Shaping a nanobody against holo-[acyl-carrier-protein] synthase

The starting design is a 116-residue nanobody that meets its target, an actinomycete holo-[acyl-carrier-protein] synthase, with all three CDR loops. Every structure and effect described here is computed rather than measured. Residues are numbered sequentially along each chain, with no antibody scheme.

Target: MAIRVGVDVVHISRMRRLLDQQPGLRTELFTSGERRTCGERRNGVGRLAARFAAKEAVLKAFGTGIGPRMRWIDVEIVTGALGRPSVQLYGEVAAVSARRGTQEIDVSLSHTGDVAVANAVVVTSPPDRPGEEEPSCCSS

Starting design: EVQLQASGGGLVQAGGSLRLSCAASRSLVGPIGMGWYRQAPGKQRELVASITRQGTATYPDSVKGRFAISRDNAENTVYLQMNSLKPEDTAVYYCNTIGGPLGEFWGQGTQVTVSS

Here is the predicted structure of the unmutated complex.
């Protein structure tokens, strides 16, 4: 078992400026579910900024950052019952996760003032260890 | 630790054209995208072109139709084609990510001077 951690911080005012200046960027960065959950304006940008920080944190925990074939919407922060966030992966990010033998991903995010912060924990099956290891890195 | 090198500026007559280039020390496209900015003496730095990871370009009205941003991912390079230049386009031009890191690192930029 290997544990990988990522953290990211986003300025909410900067996210607001980016979204205002770049028509269509909201749909490039966030899924329709995320946009619906976070709301469209005002205090919704803080929640969107926190979700962007969470996407960054997840990719940092994989050790890749945003790669050339990855899309930001390939990492979705899904809000469950009682507001607990969870992570859904798609596309190339899902492929990376599978190759790493990901067992669990968890995130925590918050925002206050002009700061949004998120962290991610990725638990993977380790490569082979003597006498105990999961077989190969290519099996899920 | 991203290092951005803008080049291609110079002196040009009004109505002329210039092509600026920006080489990045890492990925051509920042986390969200790349942009060209300019700062004239006594004015604030302003965004004059941006291109997102998906290739969507955006321009303010002051340069729309005259400026074109493009990128070459194989060369880690972003370009700004500037046509129909006006004296009011005179400025130092910078490239940067459009969602730059905390503390923003700008580099030196390249001077564009448009004579009337």
């Amino acid at each position: 078992m290997a544990i990988r951690v990522g953290v990211d911080v986003v300025h909410i005012s900067r996210m607001r400026r980016l979204l205002d200046q770049q028509p269509g960027l909201r749909t490039e960065l966030f899924t329709s579910g995320e946009r619906r959950t976070c709301g469209e304006r005002r205090n919704g940008v803080g929640r969107l900024a926190a979700r962007f920080a969470a996407k960054e944190a997840v990719l940092k925990a994989f050790g890749t950052g945003i790669g050339p074939r990855m899309r930001w919407i390939d990492v979705e922060i899904v809000t469950g019952a009682l507001g607990r966030p969870s992570v859904q992966l798609y596309g190339e990010v899902a492929a990376v996760s599978a190759r790493r033998g990901t067992q669990e991903i968890d995130v925590s995010l918050s925002h206050t003032g002009d700061v949004a912060v998120a962290n991610a924990v990725v638990v993977t099956s380790p490569p082979d260890r003597p006498g105990e290891e999961e077989p190969s890195c290519c099996s899920s | 630790e991203v290092q951005l090198q803008a080049s291609g500026g110079g002196l040009v007559q009004a109505g002329g054209s210039l092509r600026l280039s920006c080489a990045a020390s890492r990925s051509l496209v920042g986390p969200i995208g790349m942009g060209w900015y300019r700062q004239a003496p006594g004015k604030q730095r302003e965004l004059v072109a941006s291109i997102t990871r998906q290739g969507t370009a955006t321009y303010p009205d002051s340069v729309k139709g005259r400026f074109a941003i493009s990128r070459d991912n194989a060369e880690n390079t972003v370009y700004l084609q500037m046509n129909s230049l006006k004296p009011e386009d005179t400025a130092v031009y910078y490239c940067n990510t459009i969602g730059g890191p905390l503390g923003e690192f700008w580099g030196q930029g390249t001077q564009v001077t448009v004579s009337s």

In CDR1, Pro31's backbone hydrogen-bonds to target Trp72, and Ile32 rests on target Leu25, Leu29 and Phe52. In CDR2, Ser50 and Thr58 hydrogen-bond to target Gln22, Thr52 and Thr56 to target Glu28, and Arg53 to the backbone of target Gly67 and Met70. In CDR3, Ile98 lies against target Leu18, and Leu102 against target His11. Each design modifies the running best and is compared with it.

1. Q: Is the predicted effect of T56L on affinity positive, negative, or null?

A: Essentially null. This CDR2 position gives up its hydrogen bond to target Glu28, and the leucine leans on target Gly24 instead. The new packing may offset the loss, or the bond may matter little. The starting design remains the running best.

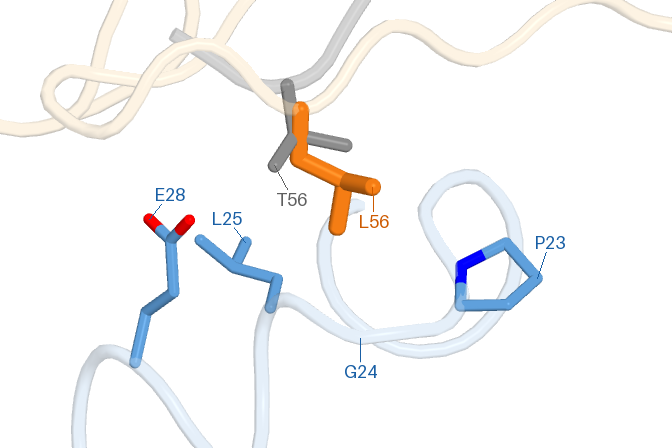
T56L beside target Gly24 and Glu28, with the old side chain gray, the new one orange and target residues blue. These views use one predicted model apiece and draw its polar contacts as dashes; the text goes by what most predictions agree on, which may be fewer bonds.

2. Q: Would you expect P31Y to help this binder engage the target?

A: Yes, it should help. The backbone bond to target Trp72 disappears and the tyrosine only grazes target Ser140, so its own contacts explain little. Removing proline may let CDR1 resettle: binder Val29 now meets target Pro68, while binder Ser50 and Thr52 add contacts with target Gln22. P31Y is carried forward.

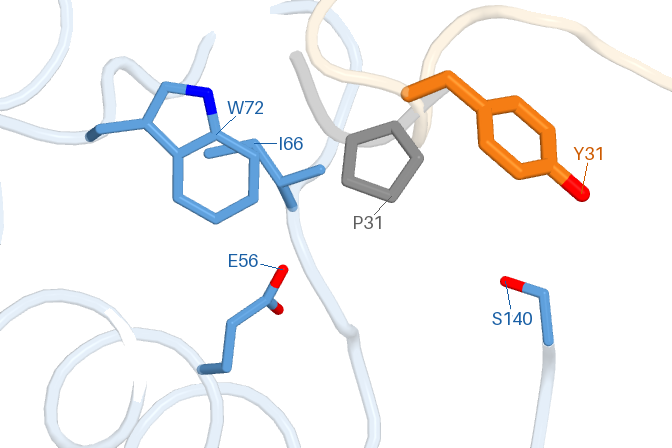
P31Y with target Ile66, Trp72 and Ser140.

3. Q: What's the likely effect of R53K?

A: Likely a loss in binding, though the contacts do not show why. Like arginine, lysine lies against target Ile66 and bonds to the backbone of target Gly67 and Met70, even adding Pro68. Binder Glu104 gains a salt bridge to target Arg14, while binder Ser50 loses its backbone bond to target Gln22. Arg53 stays.

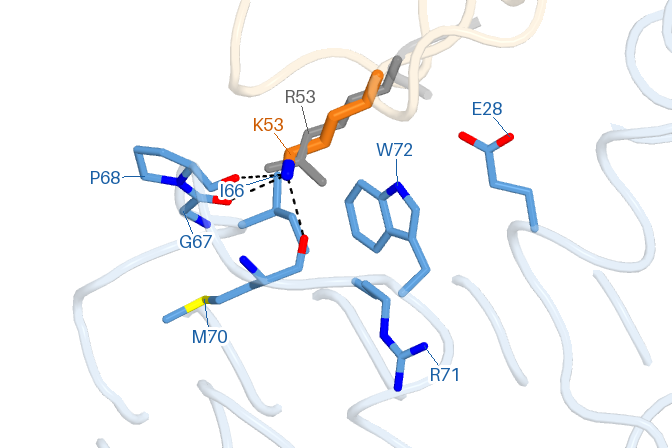
R53K with target Ile66, Gly67, Pro68 and Met70.

4. Q: Is R53K+T56I predicted to raise affinity, lower it, or leave it alone?

A: To lower it sharply. The binder shifts, Lys53 leaves the target's Ile66 loop for a backbone bond to target Glu28, and Ile56 loses threonine's bonds to target Gln22 and Glu28. The drop exceeds that of R53K alone, suggesting isoleucine fits poorly in this combination. Neither is kept.

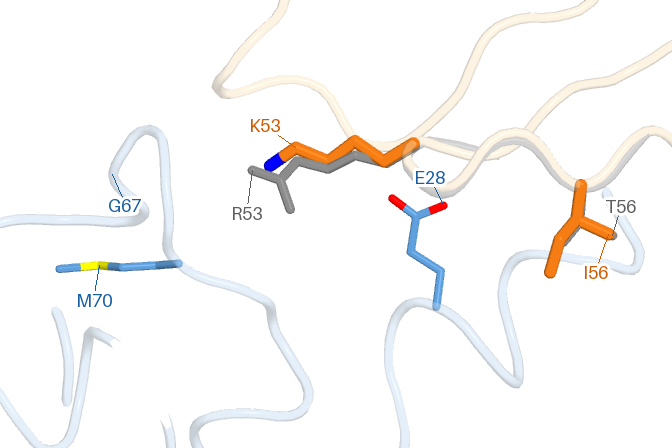
R53K+T56I near target Glu28, Gly67 and Met70, with the old binder laid onto the new pose.

5. Q: Would you expect R53Q to help engagement?

A: No, it should hinder it greatly. Glutamine retains the bond to target Met70's backbone but loses target Gly67 and Ile66. A shorter, neutral side chain probably serves this loop's backbone carbonyls less well than a long, positive one. Arg53 stays.

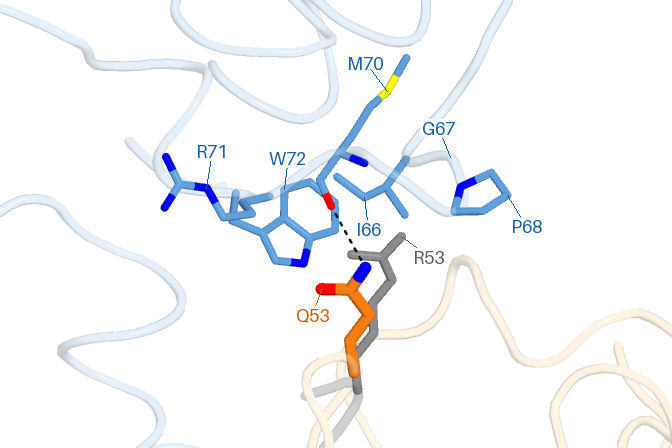
R53Q with target Ile66, Gly67 and Met70.

6. Q: What's the likely effect of T52S?

A: Likely a large loss in binding, and the model cannot place the binder reliably. Thr52 in CDR2 hydrogen-bonds to target Glu28 while nestling against target Gln22, Leu25 and Glu28. Serine keeps the hydroxyl but lacks the methyl, which presumably fills space and orients that bond. Thr52 stays.

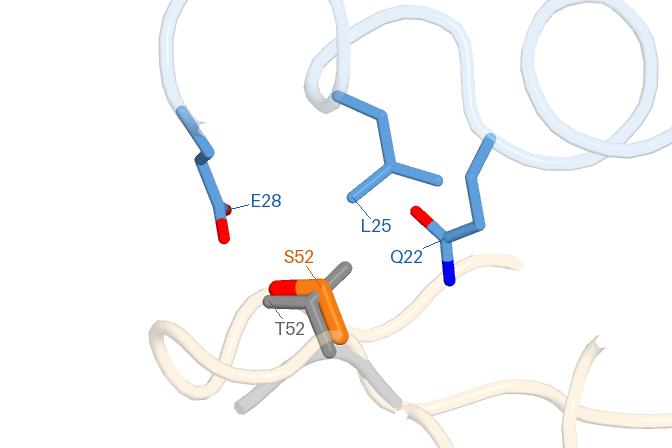
T52S laid onto the earlier design's pose, near target Gln22, Leu25 and Glu28.

7. Q: Is the computed effect of T56H+T58Q+G100E on affinity positive, negative, or null?

A: About null. His56 reproduces threonine's bonds to target Gln22 and Glu28, Gln58 replaces a hydrogen bond to target Gln22 with packing, and Glu100 in CDR3 forms a salt bridge with target Arg14. These changes may cancel, or each may matter little. The running best is unchanged.

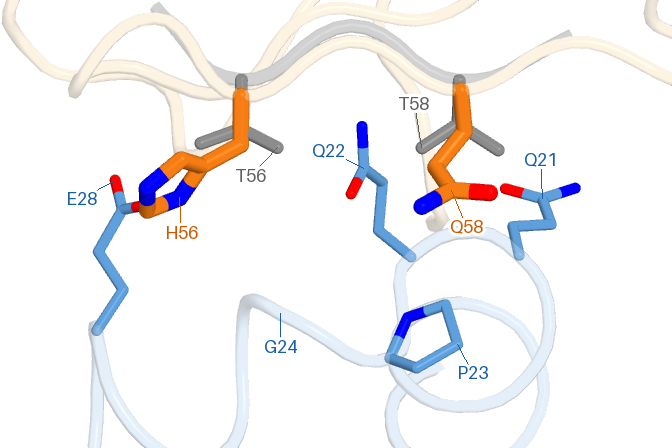
T56H+T58Q with target Gln22, Gly24 and Glu28.

8. Q: Would you expect S50G+R53S to help the binder engage?

A: No, it should hinder engagement severely, and no dependable pose emerges. Glycine removes the hydroxyl that bonded to target Gln22, and serine is probably too short to reach the target's Ile66 loop. The loss cannot be apportioned, and both are dropped.

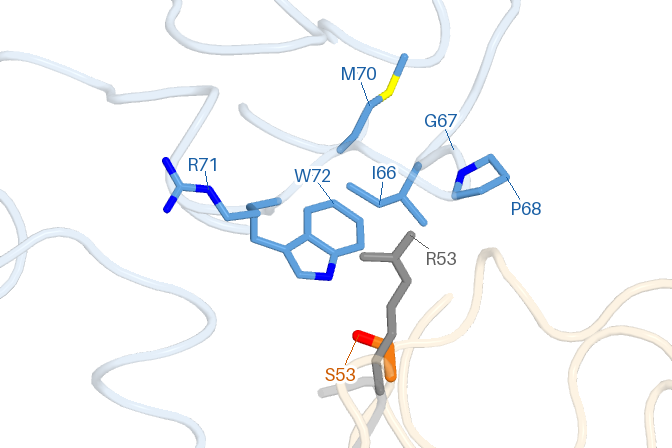
R53S with target Ile66, Gly67 and Met70.

9. Q: What's the likely effect of R53K+T58D?

A: Likely a large loss in binding. Lys53 holds only target Met70's backbone, while Asp58 loses threonine's bond to target Gln22 and merely brushes target Gln21 to Pro23. In this setting, CDR2 seems to loosen at two points at once. The pair is not kept.

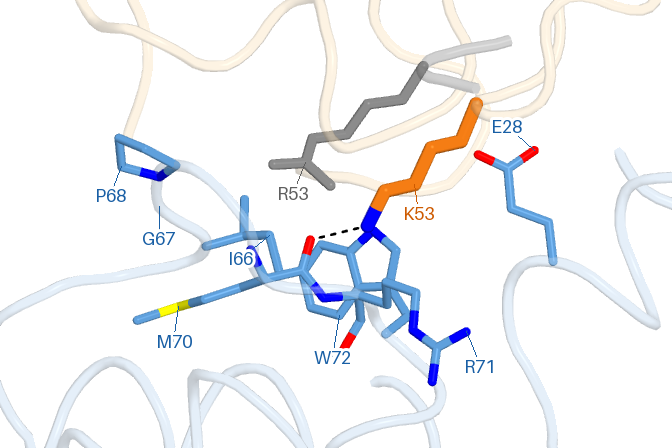
R53K with target Ile66, Gly67 and Met70.

10. Q: Is the predicted effect of G33S+R53K+P101S on affinity positive, negative, or null?

A: Positive. Ser33 in CDR1 bonds to target Gln22, where glycine had no lasting contact. Ser101 in CDR3 bonds to target Asp8, where proline only skimmed target Arg14, and binder Leu102 gains packing on target Val10, Arg14 and Met15. Lys53 keeps target Ile66 and Gly67 but loses Met70, and other CDR2 contacts with target Gln22 thin out. Since R53K alone is unfavorable, the serines plausibly drive the gain, though neither is tested separately. All three are carried forward.

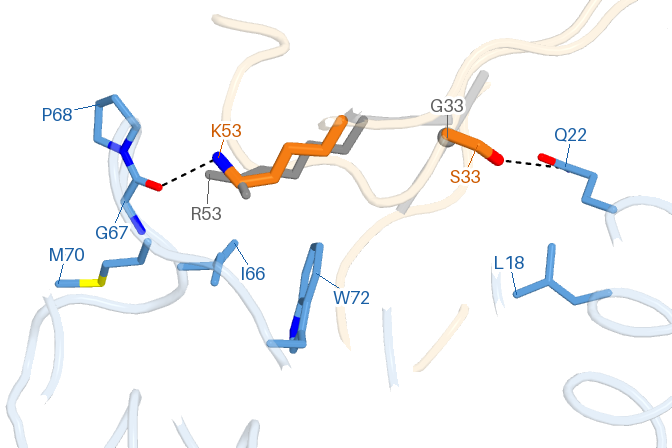
R53K+G33S with target Gln22, Ile66 and Gly67.

11. Q: Would you expect A57L+T58D to help this binder engage the target?

A: Yes, it should help. Where Thr58 had come to make only glancing contact, Asp58 settles against target Gln22 and Pro23 and bonds to target Gly24's backbone, a natural partner for a carboxylate. Binder Lys53 adds bonds to target Glu28, Pro68 and Met70. Position 57 has no steady contact before or after, but leucine could act indirectly. Given design 9, aspartate's value seems to depend on its surroundings. Both are carried forward.

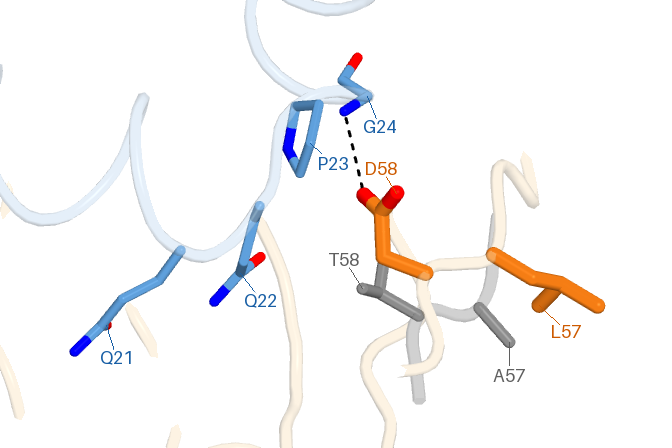
T58D+A57L with target Gln22, Pro23 and Gly24.

12. Q: What's the likely effect of L102Y?

A: Likely a large loss in binding. Leu102 in CDR3 nests among target Val10, Arg14, Met15, Leu18 and Phe52, whereas tyrosine finds no stable contact. Binder Ser101 also loses its backbone bond to target Glu56. This largely nonpolar patch appears to suit leucine's shape better than a bulky ring. Leu102 stays.

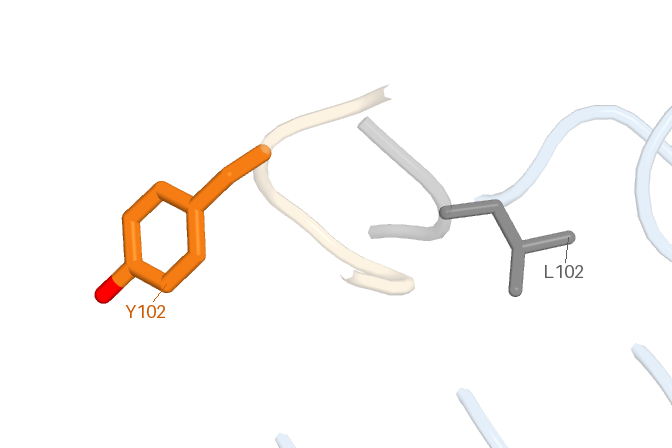
L102Y, with the old binder laid onto the new pose and no target residue close enough to draw.

13. Q: Is the modelled effect of G100Q+L102G on affinity positive, negative, or null?

A: Strongly negative. Gln100 lies against target Glu56 and Ile66, where glycine hardly touched Glu56. Gly102 preserves the backbone bond to target Arg14 but surrenders all of leucine's packing. The vacated patch is the likelier cause, although the substitutions are not separated. Both are dropped.

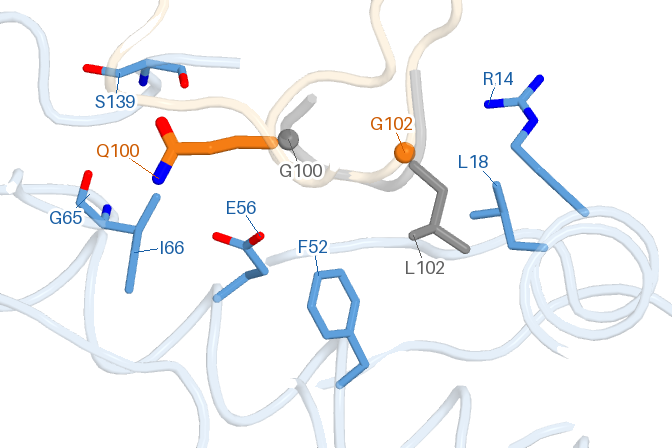
L102G+G100Q with target Arg14, Leu18, Phe52, Glu56 and Ile66.

14. Q: Would you expect S50T+I98S+L102Q to help engagement?

A: No, it should hinder it greatly. Thr50 adds a hydrogen bond to target Gln22 and Ser98 still touches target Leu18, but Gln102 loses leucine's contacts and binder Asp58 lets go of target Gln22 to Gly24. Making two nonpolar side chains polar probably weakens CDR3's hold. None is kept.

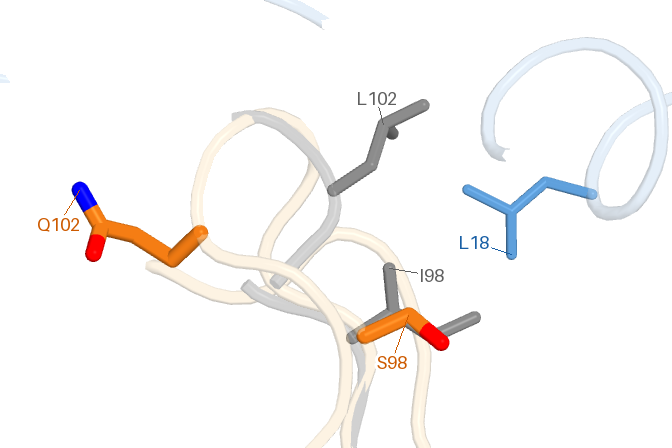
L102Q+I98S near target Leu18, with the old binder laid onto the new pose.

15. Q: What's the likely effect of G100W+E104R?

A: Likely a large loss in binding. Trp100 spreads across target Glu56, Lys60, Gly65 and Trp72, far beyond glycine's reach, but Arg104 turns a salt bridge with target Arg17 into a meeting of like charges, despite bonding to target Gln21. Binder Asp58 also loses target Pro23 and Gly24. Repulsion, tryptophan's bulk or both may be responsible. Neither is kept.

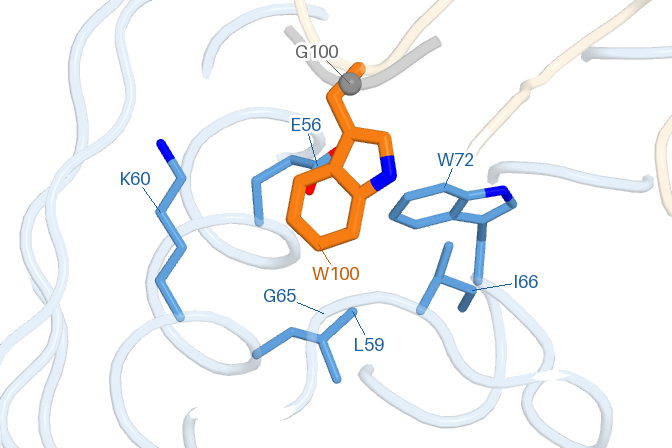
G100W with target Glu56, Lys60, Gly65 and Trp72.

The overall best is design 11, carrying P31Y+G33S+R53K+A57L+T58D+P101S. Its interface is modelled with confidence, and it is predicted to bind far better than the start.

Final design: EVQLQASGGGLVQAGGSLRLSCAASRSLVGYISMGWYRQAPGKQRELVASITKQGTLDYPDSVKGRFAISRDNAENTVYLQMNSLKPEDTAVYYCNTIGGSLGEFWGQGTQVTVSS

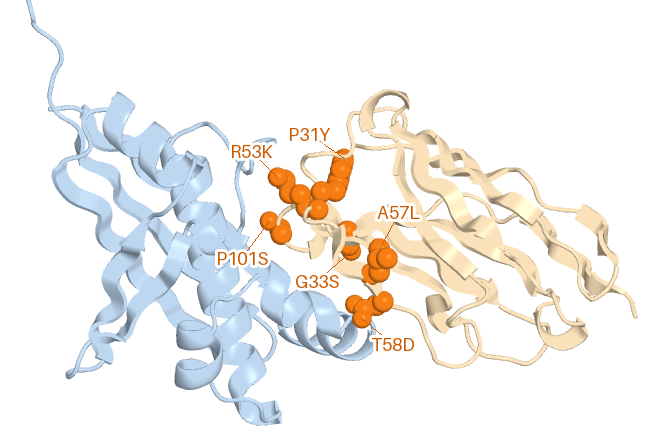
The final complex, target pale blue and binder pale orange, with side chains that differ from the start as orange spheres.

The predictions favor leucine at binder position 102, filling the target's patch around Val10, Met15, Leu18 and Phe52, supported by the binder's nonpolar Ile32 and Ile98. They favor threonine at 52 against target Glu28, and a long, positive side chain at 53 for the target's Ile66 to Met70 loop: arginine in the earlier setting, with lysine workable alongside Ser33 and Ser101. Those small hydroxyl side chains reach target Gln22 and Asp8, while binder Asp58, accompanied by Leu57, meets target Gly24 and binder Glu104 complements target Arg17. Tyrosine is preferred to proline at 31, perhaps indirectly.

The predictions argue against serine at binder position 52, shorter neutral residues at 53, and tyrosine, glycine or glutamine at 102. A positive charge facing target Arg17 is also suspect, though tested only in combination. Added contacts alone do not ensure a predicted gain.